# A nanobody against calpain-13: a review of interface substitutions

The nanobody covered the active-site cleft of the calpain-13 protease core (UniProt Q6MZZ7), a surface of loops bordered by a helix with exposed acidic side chains and by a patch of β-strands. Nothing was measured in the lab: structures and outcomes alike were computed predictions.

Target sequence: TFKDETFPAADSSIGQKLLQEKRLSNVIWKRPQDLPGGPPHFILDDISRFDIQQGGAADCWFLAALGSLTQNPQYRQKILMVQSFSHQYAGIFRFRFWQCGQWVEVVIDDRLPVQGDKCLFVRPRHQNQEFWPCLLEKAYAKLLGSYSDLHYGFLEDALVDLTGGVITNIHLHSSPVDLVKAVKTATKAGSLITCATPSGPTDTAQAMENGLVSLHAYTVTGAEQIQYRRGWEEIISLWNPWGWGEAEWRGRWSDGSQEWEETCDPRKSQLHKKREDGEFWMSCQDFQQKFIAMFICSEI

Starting nanobody sequence: QVQLVESGGGLVQPGGSLRLSCAASGFTSDEFNTYTLGWFRQAPGQGLEAVAAITHSGGNTWYADSVKGRFTISRDNSKNTLYLQMNSLRAEDTAVYYCAAHPGYGSYYTSMYDYWGQGTLVTVSS

A model of the two together, with the target as the first chain:
């Protein structure tokens, strides 16, 4: 099986920042077939954002962009290409990223850094042996230099690197914006949409009492006007790349909130699906107050 | 209240070097460490252009294509100070240089930055 000498299964590929912060030494690297569970798959079911679960690197800026990308079939197919752990398998995987005005292919071996039986960084989806997100994260780490180079990057870089597109930046506290119109227009155009919370009390991402995470990026997955108390409210849906079982918004329009029980909107059951998958709704008013930035990345 | 003050600008010949500093004040303890910082410039008759940015951790940087390999951004969180080392200066680097701060995840677009300094003039002339 292939062994990549330019991005080896060694501490140099992780980088000093994360080795020191996580106090790691002599990290073990394993191929997916050497991890417990059933046979590994590159893609097991349809590709979705729910296949992604952020691990030890603070790379939500990349994973939020990736979460949005999964809804665009053209970019999915260009980035992920058809690959498997069975047909013509040699321990080698390929991905494409936009770099300096052109699509560049990044080749990796499938040795992943692990602790015990679990991946240190992006993890395969719960209960399944689906590895495209882990391998894609490794490929992006190789492109940037190391896994440490993923740790708190620039929001715009991931969007451009995945699409080659043009970014519209919205500072949520300083610009008037019709959020529902902006999100619906961007979604119809196949654009990627991400957003971010401001810094919290420390220099690391932290779950807050309201269920949001400080210094953190989310995927914007939708926006609607919803009928409420003889009027209309605007709501926005978000996905947290920490994945299922992670902190979710606890305020108005959250999964257990009174607003969902009180609305008479006929789309209630379509919009409100109670799942612990990192996706939630909140009012656009709360969104504009609690988040600082939204990014829309569109084709040229 | 947050204030940013640039220093280190001046007149330099092509091929020369300058080091800009940006002193930040008005932050509570460790608050500066949570901000993304950037350098921006405005040449006469031109719009504002992003030059370089550095994440809160100092671990990741971004540079405009026009300055890659010549300029180096850095920060010293213990001194609440941002730096820009400018080497191999060219006439087209002549501009007023501004430091700026964003209380959030890394970005290098001007529209994302909340706090701005007053600027320091750099003139590259033979």
């Amino acid at each position: 099986t292939f062994k990549d000498e330019t991005f080896p299964a060694a501490d140099s590929s992780i980088g000093q920042k994360l080795l020191q912060e996580k106090r790691l030494s002599n990290v073990i690297w394993k191929r997916p077939q050497d991890l417990p569970g059933g046979p590994p798959h590159f893609i097991l079911d349809d590709i979705s954002r729910f296949d992604i679960q952020q691990g030890g690197a603070a790379d939500c800026w990349f994973l939020a962009a990736l979460g949005s990308l999964t809804q665009n079939p053209q970019y999915r197919q260009k980035i992920l290409m058809v690959q498997s752990f069975s047909h013509q398998y040699a321990g080698i995987f390929r991905f494409r990223f936009w770099q300096c005005g052109q699509w560049v292919e990044v080749v990796i071996d499938d040795r992943l850094p692990v602790q015990g039986d679990k991946c240190l960084f992006v993890r395969p989806r719960h209960q399944n042996q689906e590895f495209w997100p882990c391998l894609l994260e490794k490929a992006y780490a190789k492109l940037l230099g190391s896994y440490s180079d993923l740790h708190y990057g620039f929001l715009e870089d991931a969007l451009v690197d995945l699409t080659g597109g043009v970014i519209t930046n919205i500072h949520l506290h300083s610009s008037p914006v019709d959020l529902v119109k902006a999100v619906k227009t961007a979604t119809k155009a196949g654009s990627l949409i991400t957003c971010a919370t401001p810094s919290g009390p420390t220099d690391t991402a932290q779950a807050m009492e309201n269920g949001l995470v400080s210094l953190h990026a989310y995927t914007v997955t939708g926006a609607e006007q919803i009928q409420y108390r003889r009027g209309w409210e605007e709501i926005i849906s978000l996905w947290n790349p920490w994945g299922w079982g992670e902190a979710e918004w606890r305020g108005r329009w959250s999964d257990g909130s009174q607003e969902w029980e009180e609305t008479c909107d006929p789309r209630k059951s379509q919009l409100h699906k109670k799942r612990e998958d990192g996706e939630f709704w909140m009012s656009c008013q709360d969104f504009q107050q609690k988040f600082i930035a939204m990014f829309i990345c569109s084709e040229i | 209240q947050v204030q940013l003050v640039e220093s280190g600008g001046g007149l330099v010949q092509p091929g020369g070097s300058l080091r800009l500093s940006c002193a930040a004040s008005g932050f509570t303890s460790d608050e500066f460490n949570t901000y993304t910082l950037g350098w921006f410039r405005q040449a006469p008759g031109q719009g504002l252009e992003a030059v370089a940015a550095i994440t809160h951790s100092g671990g990741n940087t971004w540079y405009a294509d026009s300055v890659k390999g010549r300029f180096t951004i850095s920060r010293d969180n213990s001194k609440n100070t941002l730096y820009l080392q400018m080497n191999s200066l060219r006439a087209e680097d002549t501009a007023v240089y501004y430091c700026a701060a964003h209380p959030g995840y890394g970005s290098y677009y001007t529209s994302m930055y909340d706090y701005w300094g007053q600027g320091t003039l750099v003139t590259v002339s033979s």

Residues are numbered sequentially along each chain, without an antibody numbering scheme. In the starting model, the binder's CDR3 placed Y105 in the cleft against target C60, W61 and H216, then ran past the helix at target E156 and D157 to the strands around N169 and H171. CDR2 gathered around target F154, and CDR1 met the target loop containing S199 and D203. Each mutant was compared with the parent sequence, meaning the best design at that point.

## S107->H

With S107->H in CDR3, the design ranked far worse. The serine had hydrogen-bonded to target E156, whereas the mutant could not be placed on the target with confidence. An imidazole ring may have been too large for a site that held a small hydroxyl group against the helix. The parent sequence kept serine.

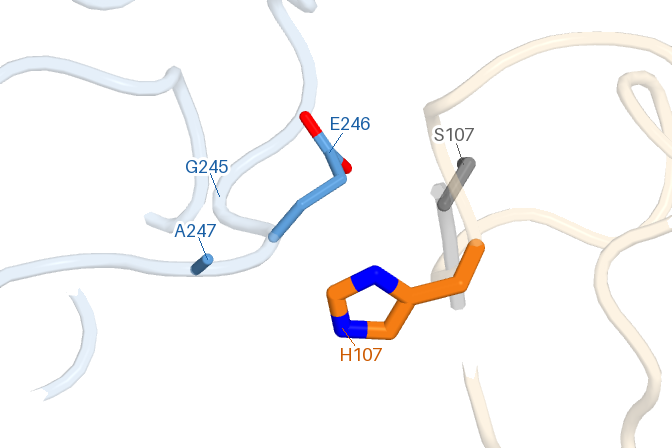
S107->H with the old binder laid onto the new pose, showing the old side chain in gray, the new one in orange and target G245, E246 and A247 in blue. Only one of the repeated predictions is pictured each time, with dashes for its possible hydrogen bonds; some don't hold up in repeat predictions, and the text doesn't count them.

## S107->T

At the same position, S107->T outperformed the parent sequence in silico and was carried forward. Threonine preserved the hydrogen bond to target E156. Nearby, binder Y109 gained contact with target I167, and binder S111 formed a hydrogen bond to target N169. Threonine retains the hydroxyl while restricting the backbone more than serine does, which may have steadied this stretch of CDR3 against the strands.

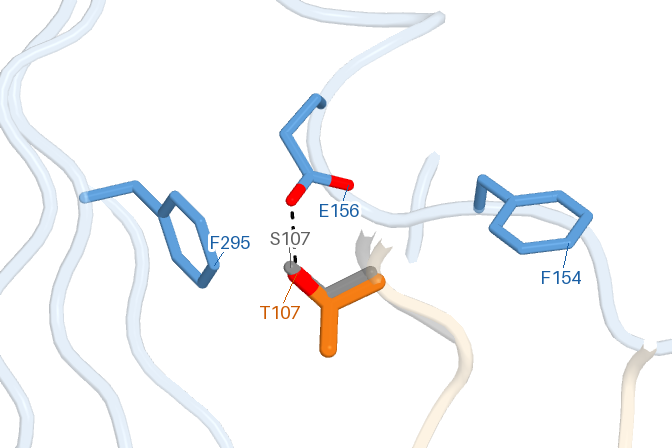
S107->T beside target F154, E156 and F295.

## N60->H

The CDR2 substitution N60->H was predicted to be harmless but no help, and was not kept. Asparagine had hydrogen-bonded to the backbone of target H151 and Y152. Histidine bonded to the backbone of D149 and H151 and lay against target W61, G153 and F154. Other contacts shifted both ways, including the loss of binder Y105's hydrogen bond to target A58, so gains and losses may have cancelled.

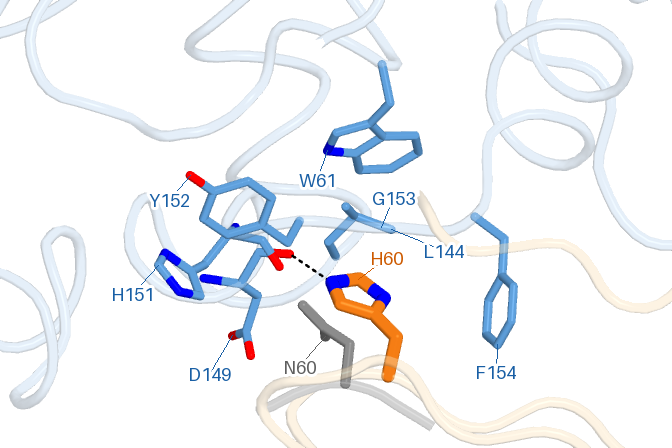
N60->H among target W61, D149, H151, Y152, G153 and F154.

## T107->I

By the model, T107->I made the nanobody far less likely to bind, so threonine stayed in CDR3. No reliable binding arrangement emerged. Isoleucine is β-branched like threonine, but it is larger and lacks the hydroxyl that bonded to target E156. Branching alone therefore seemed insufficient, with the lost hydrogen bond and the added bulk both plausible causes.

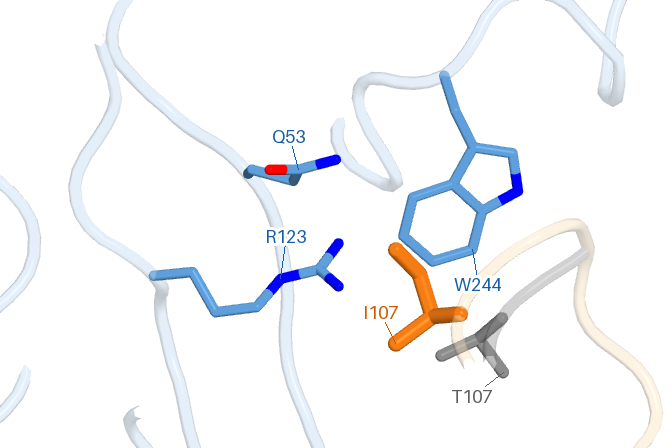
T107->I with the old binder laid onto the new pose, near target Q53, R123 and W244.

## N60->R

The N60->R mutant ranked better and became the parent sequence. In place of asparagine's hydrogen bonds to the backbone of target H151 and Y152, arginine rested against target L144 and F154 and formed a salt bridge with D157. Target K17 also changed partners within CDR2, from the backbone of binder G59 to S57. A long, positive side chain suits the edge of an acidic helix, although the gain could not be assigned to the salt bridge alone.

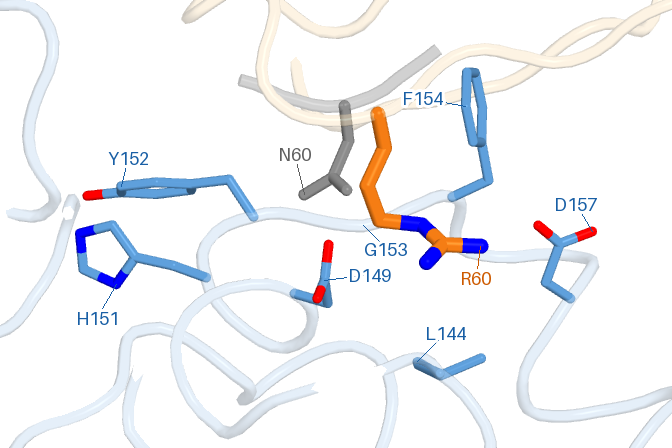
N60->R with target L144, D149, H151, Y152, F154 and D157.

## T34->K/T107->V

Together, T34->K in CDR1 and T107->V in CDR3 underperformed badly in silico, and neither was retained. Binder T34 had hydrogen-bonded to target S199 and touched T202 and D203, while binder T107 had bonded to target E156. The mutant's placement was too uncertain to assign contacts. Valine has nearly threonine's shape without its hydroxyl, and lysine is much longer, so either substitution could have been responsible.

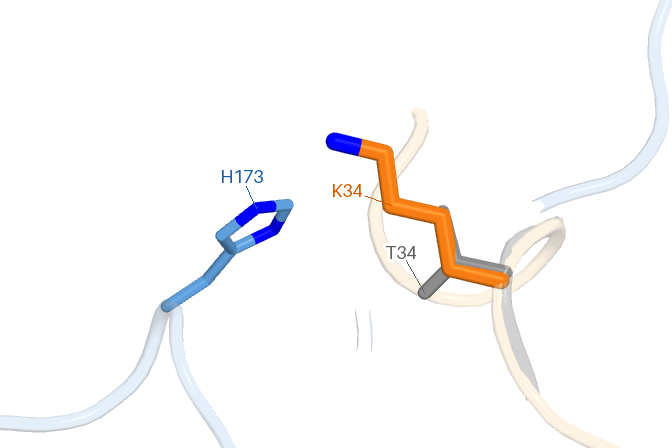
T34->K with the old binder laid onto the new pose, near target H173.

## G104->N

G104->N was predicted to be very harmful and was dropped. This CDR3 glycine had hydrogen-bonded through its backbone to target S199, just before binder Y105 entered the cleft. With asparagine, the model found no convincing complex. The loop probably needed either the clearance or the unusual backbone angles that glycine allows.

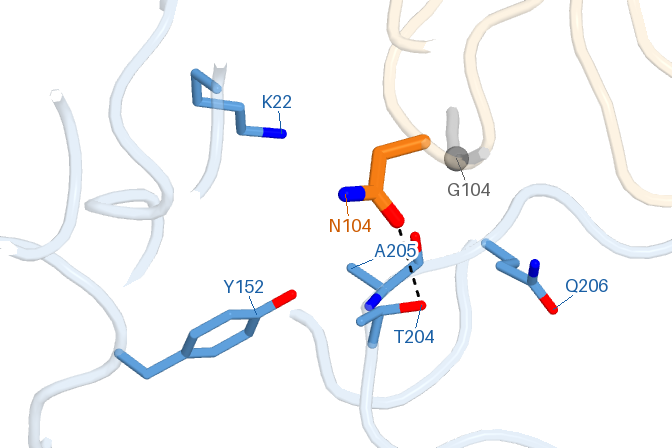
G104->N with the old binder laid onto the new pose, near target K22, Y152, T204, A205 and Q206.

## H102->R

A far worse ranking followed H102->R in CDR3, leaving the parent sequence unchanged. Histidine had leaned on target I292 in the strand patch, and the arginine mutant had no dependable position on the target. A compact ring may have suited that hydrophobic neighbor better than a long, charged side chain.

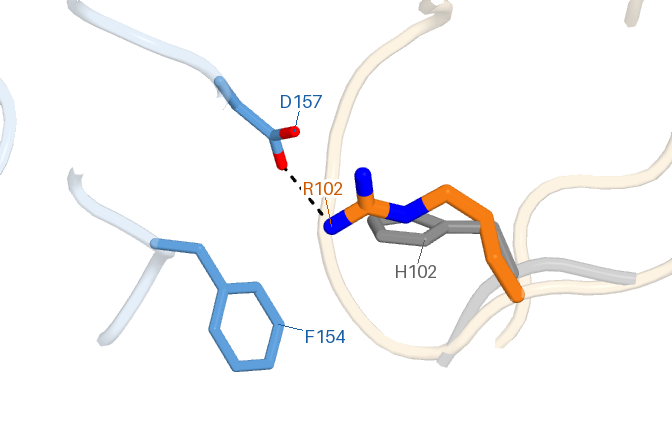
H102->R with the old binder laid onto the new pose, near target F154 and D157.

## M112->F

M112->F probably made binding less likely, by the model, and methionine was retained. Both side chains reached from CDR3 to target N169, I170, H171, A293 and F295. Although binder Y109 gained contact with target F295, binder D114 lost its hydrogen bond to target H171 and binder P103 lost contact with target I292. The rigid ring may have displaced its neighbors where flexible methionine could adapt.

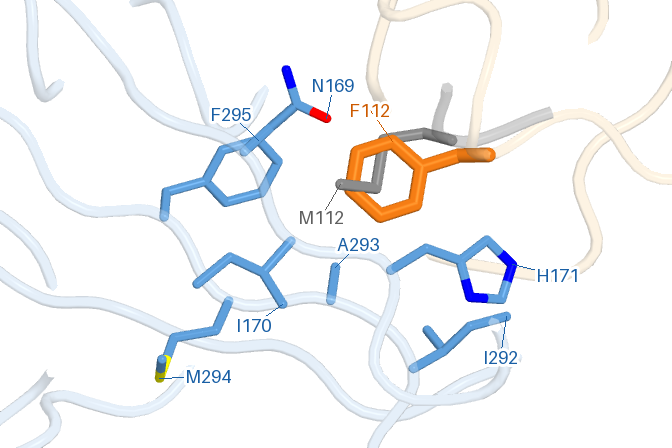
M112->F against target N169, I170, H171, I292, A293 and F295.

## G106->N

The G106->N mutant fell far below the parent sequence in silico and was set aside. Glycine had joined CDR3 to target L155 through a backbone-to-backbone hydrogen bond, and the mutant gave no trustworthy pose. Such a close approach of main chains likely left little room for a side chain.

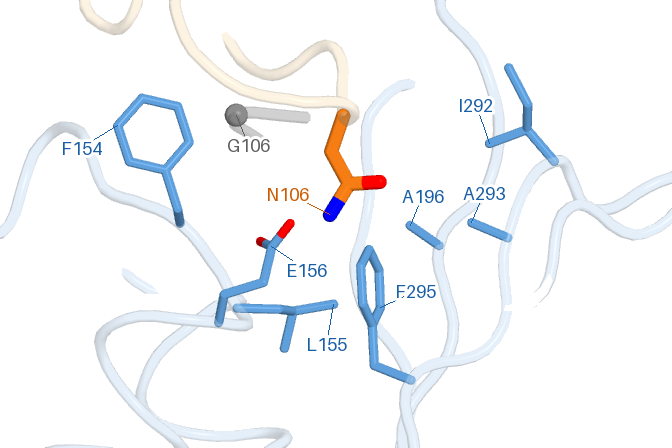
G106->N with target F154, L155, E156, A196, I292 and F295.

## E31->P/S111->D

The pair E31->P in CDR1 and S111->D in CDR3 was predicted to be helpful, and both were carried forward. Glutamate had made no consistent target contact, whereas proline sat against target P201. Binder D30 also gained contact with target S199 and G200, as did binder N33 with target D203. In CDR3, serine's hydrogen bond to target N169 gave way to an aspartate that only grazed N169 and H171. The contacts suggested a better-seated CDR1, but neither substitution was tested alone, so the credit belonged to the pair.

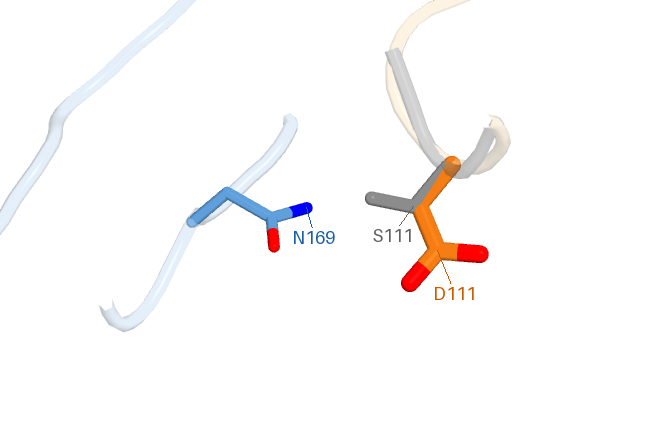
S111->D beside target N169.

## D30->Y

D30->Y ranked slightly better and entered the parent sequence. Tyrosine in CDR1 touched target S199 and G200, just as aspartate had, while binder T34 lost some packing against S199. An aromatic ring may have covered this loop a little better, but the contacts did not clearly explain the small gain.

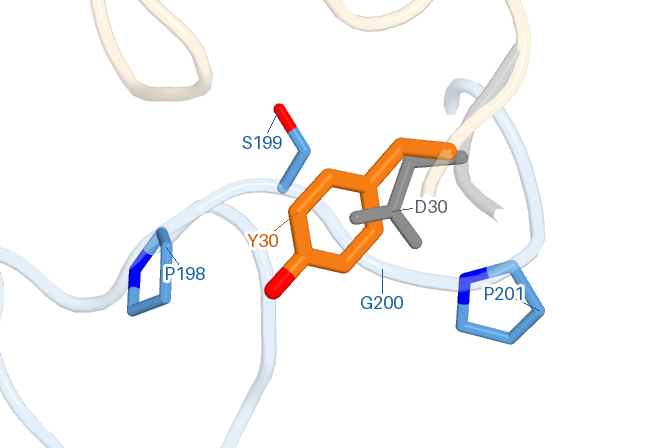
D30->Y along target P198, S199, G200 and P201.

## H56->M/T107->W

Combining H56->M in CDR2 with T107->W in CDR3 left the design far less likely to bind, by the model, and both were discarded. Binder H56 had nestled against target Y152, D203 and L215 and hydrogen-bonded to the D203 backbone, while binder T107 had bonded to target E156. The mutant did not settle into a credible complex. Methionine cannot donate histidine's side-chain hydrogen bond and tryptophan is far bulkier than threonine, but their effects could not be separated.

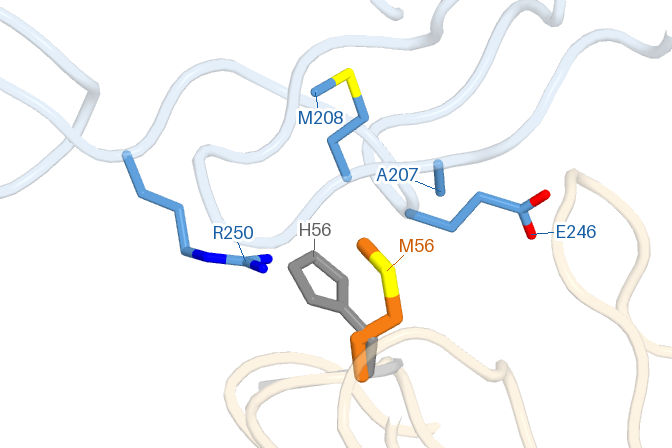
H56->M with the old binder laid onto the new pose, near target A207, M208, E246 and R250.

## R60->A

R60->A left the ranking about the same, and arginine stayed. Alanine still touched target F154 but gave up the salt bridge to D157 and a hydrogen bond to the D149 backbone. Among other shifts, binder G59 regained its backbone hydrogen bond to target K17. The salt bridge thus appeared dispensable in this background, even though arginine had earlier outranked asparagine.

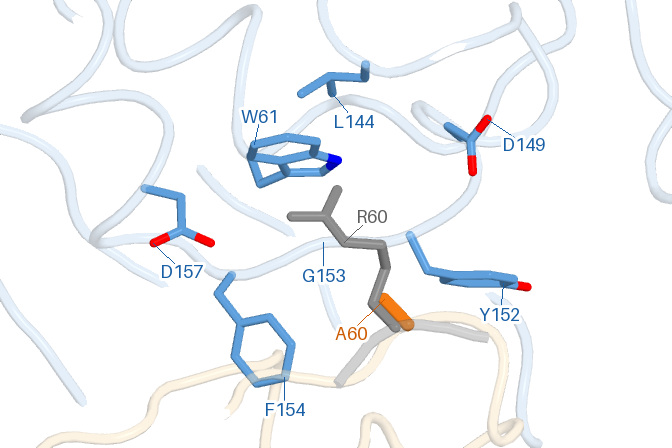
R60->A among target W61, L144, D149, F154 and D157.

## T61->D

In silico, T61->D in CDR2 made no appreciable difference and was not adopted. Both residues merely brushed target F154, and the packing of binder T55 and R60 shifted around target G153 and F154. The position was probably too peripheral for the added charge to matter.

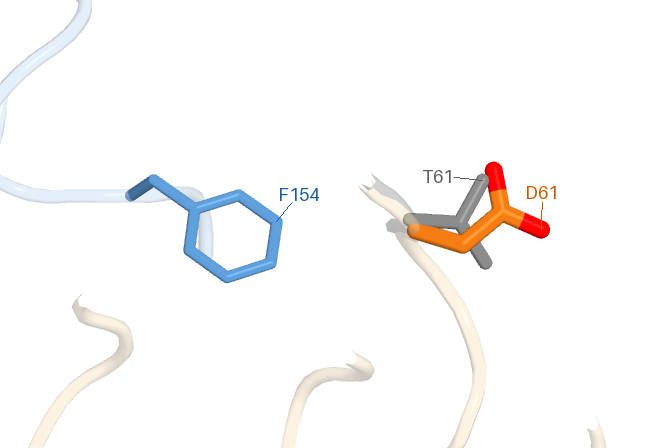
T61->D near target F154.

## The design with D30->Y/E31->P/N60->R/S107->T/S111->D

The best design overall carried these five substitutions. It ranked far better than the start, and its interface was predicted with confidence.

Final nanobody sequence: QVQLVESGGGLVQPGGSLRLSCAASGFTSYPFNTYTLGWFRQAPGQGLEAVAAITHSGGRTWYADSVKGRFTISRDNSKNTLYLQMNSLRAEDTAVYYCAAHPGYGTYYTDMYDYWGQGTLVTVSS

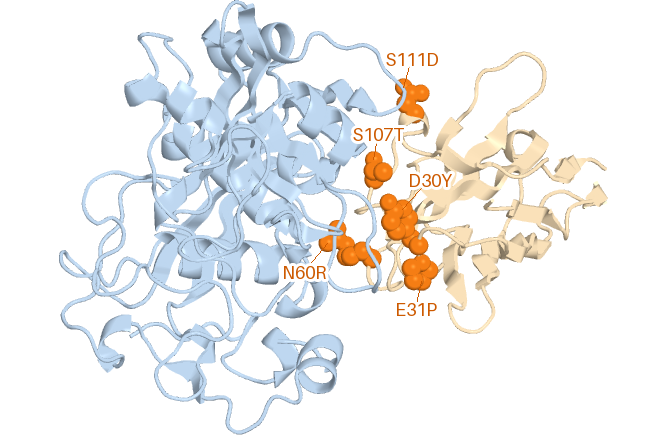
The whole final complex, with the target in pale blue, the binder in pale orange and the side chains that differ from the start as orange spheres.

## What this target wants from a binder

The predictions favored a closely fitted CDR3. Binder Y105 occupied the cleft, flanked by glycines at 104 and 106 whose backbones bonded to target S199 and L155. Position 107 did best with a small hydroxyl side chain facing target E156, threonine ahead of serine. On the strands, histidine was preferred at binder 102 and flexible methionine probably at 112. Binder Y108 engaged the acidic helix, Y109 bridged helix and strands, and D114 bonded to target H171, while A53, T55 and W62 of CDR2 surrounded target F154. Like Y105, these were never varied, so their roles rested on modelled contacts alone.

The edges allowed more freedom. The predictions favored binder P31 with D111 as a pair, and Y30 slightly. Arginine outranked asparagine at 60, yet alanine later did about as well, and position 61 tolerated aspartate.

The predictions argued against asparagine at either CDR3 glycine, arginine at 102, larger side chains lacking a hydroxyl at 107, and probably phenylalanine at 112. Binder T34 and H56 were replaced only alongside position 107, so keeping their hydrogen bonds to the target loop at S199 and D203 remained the cautious choice.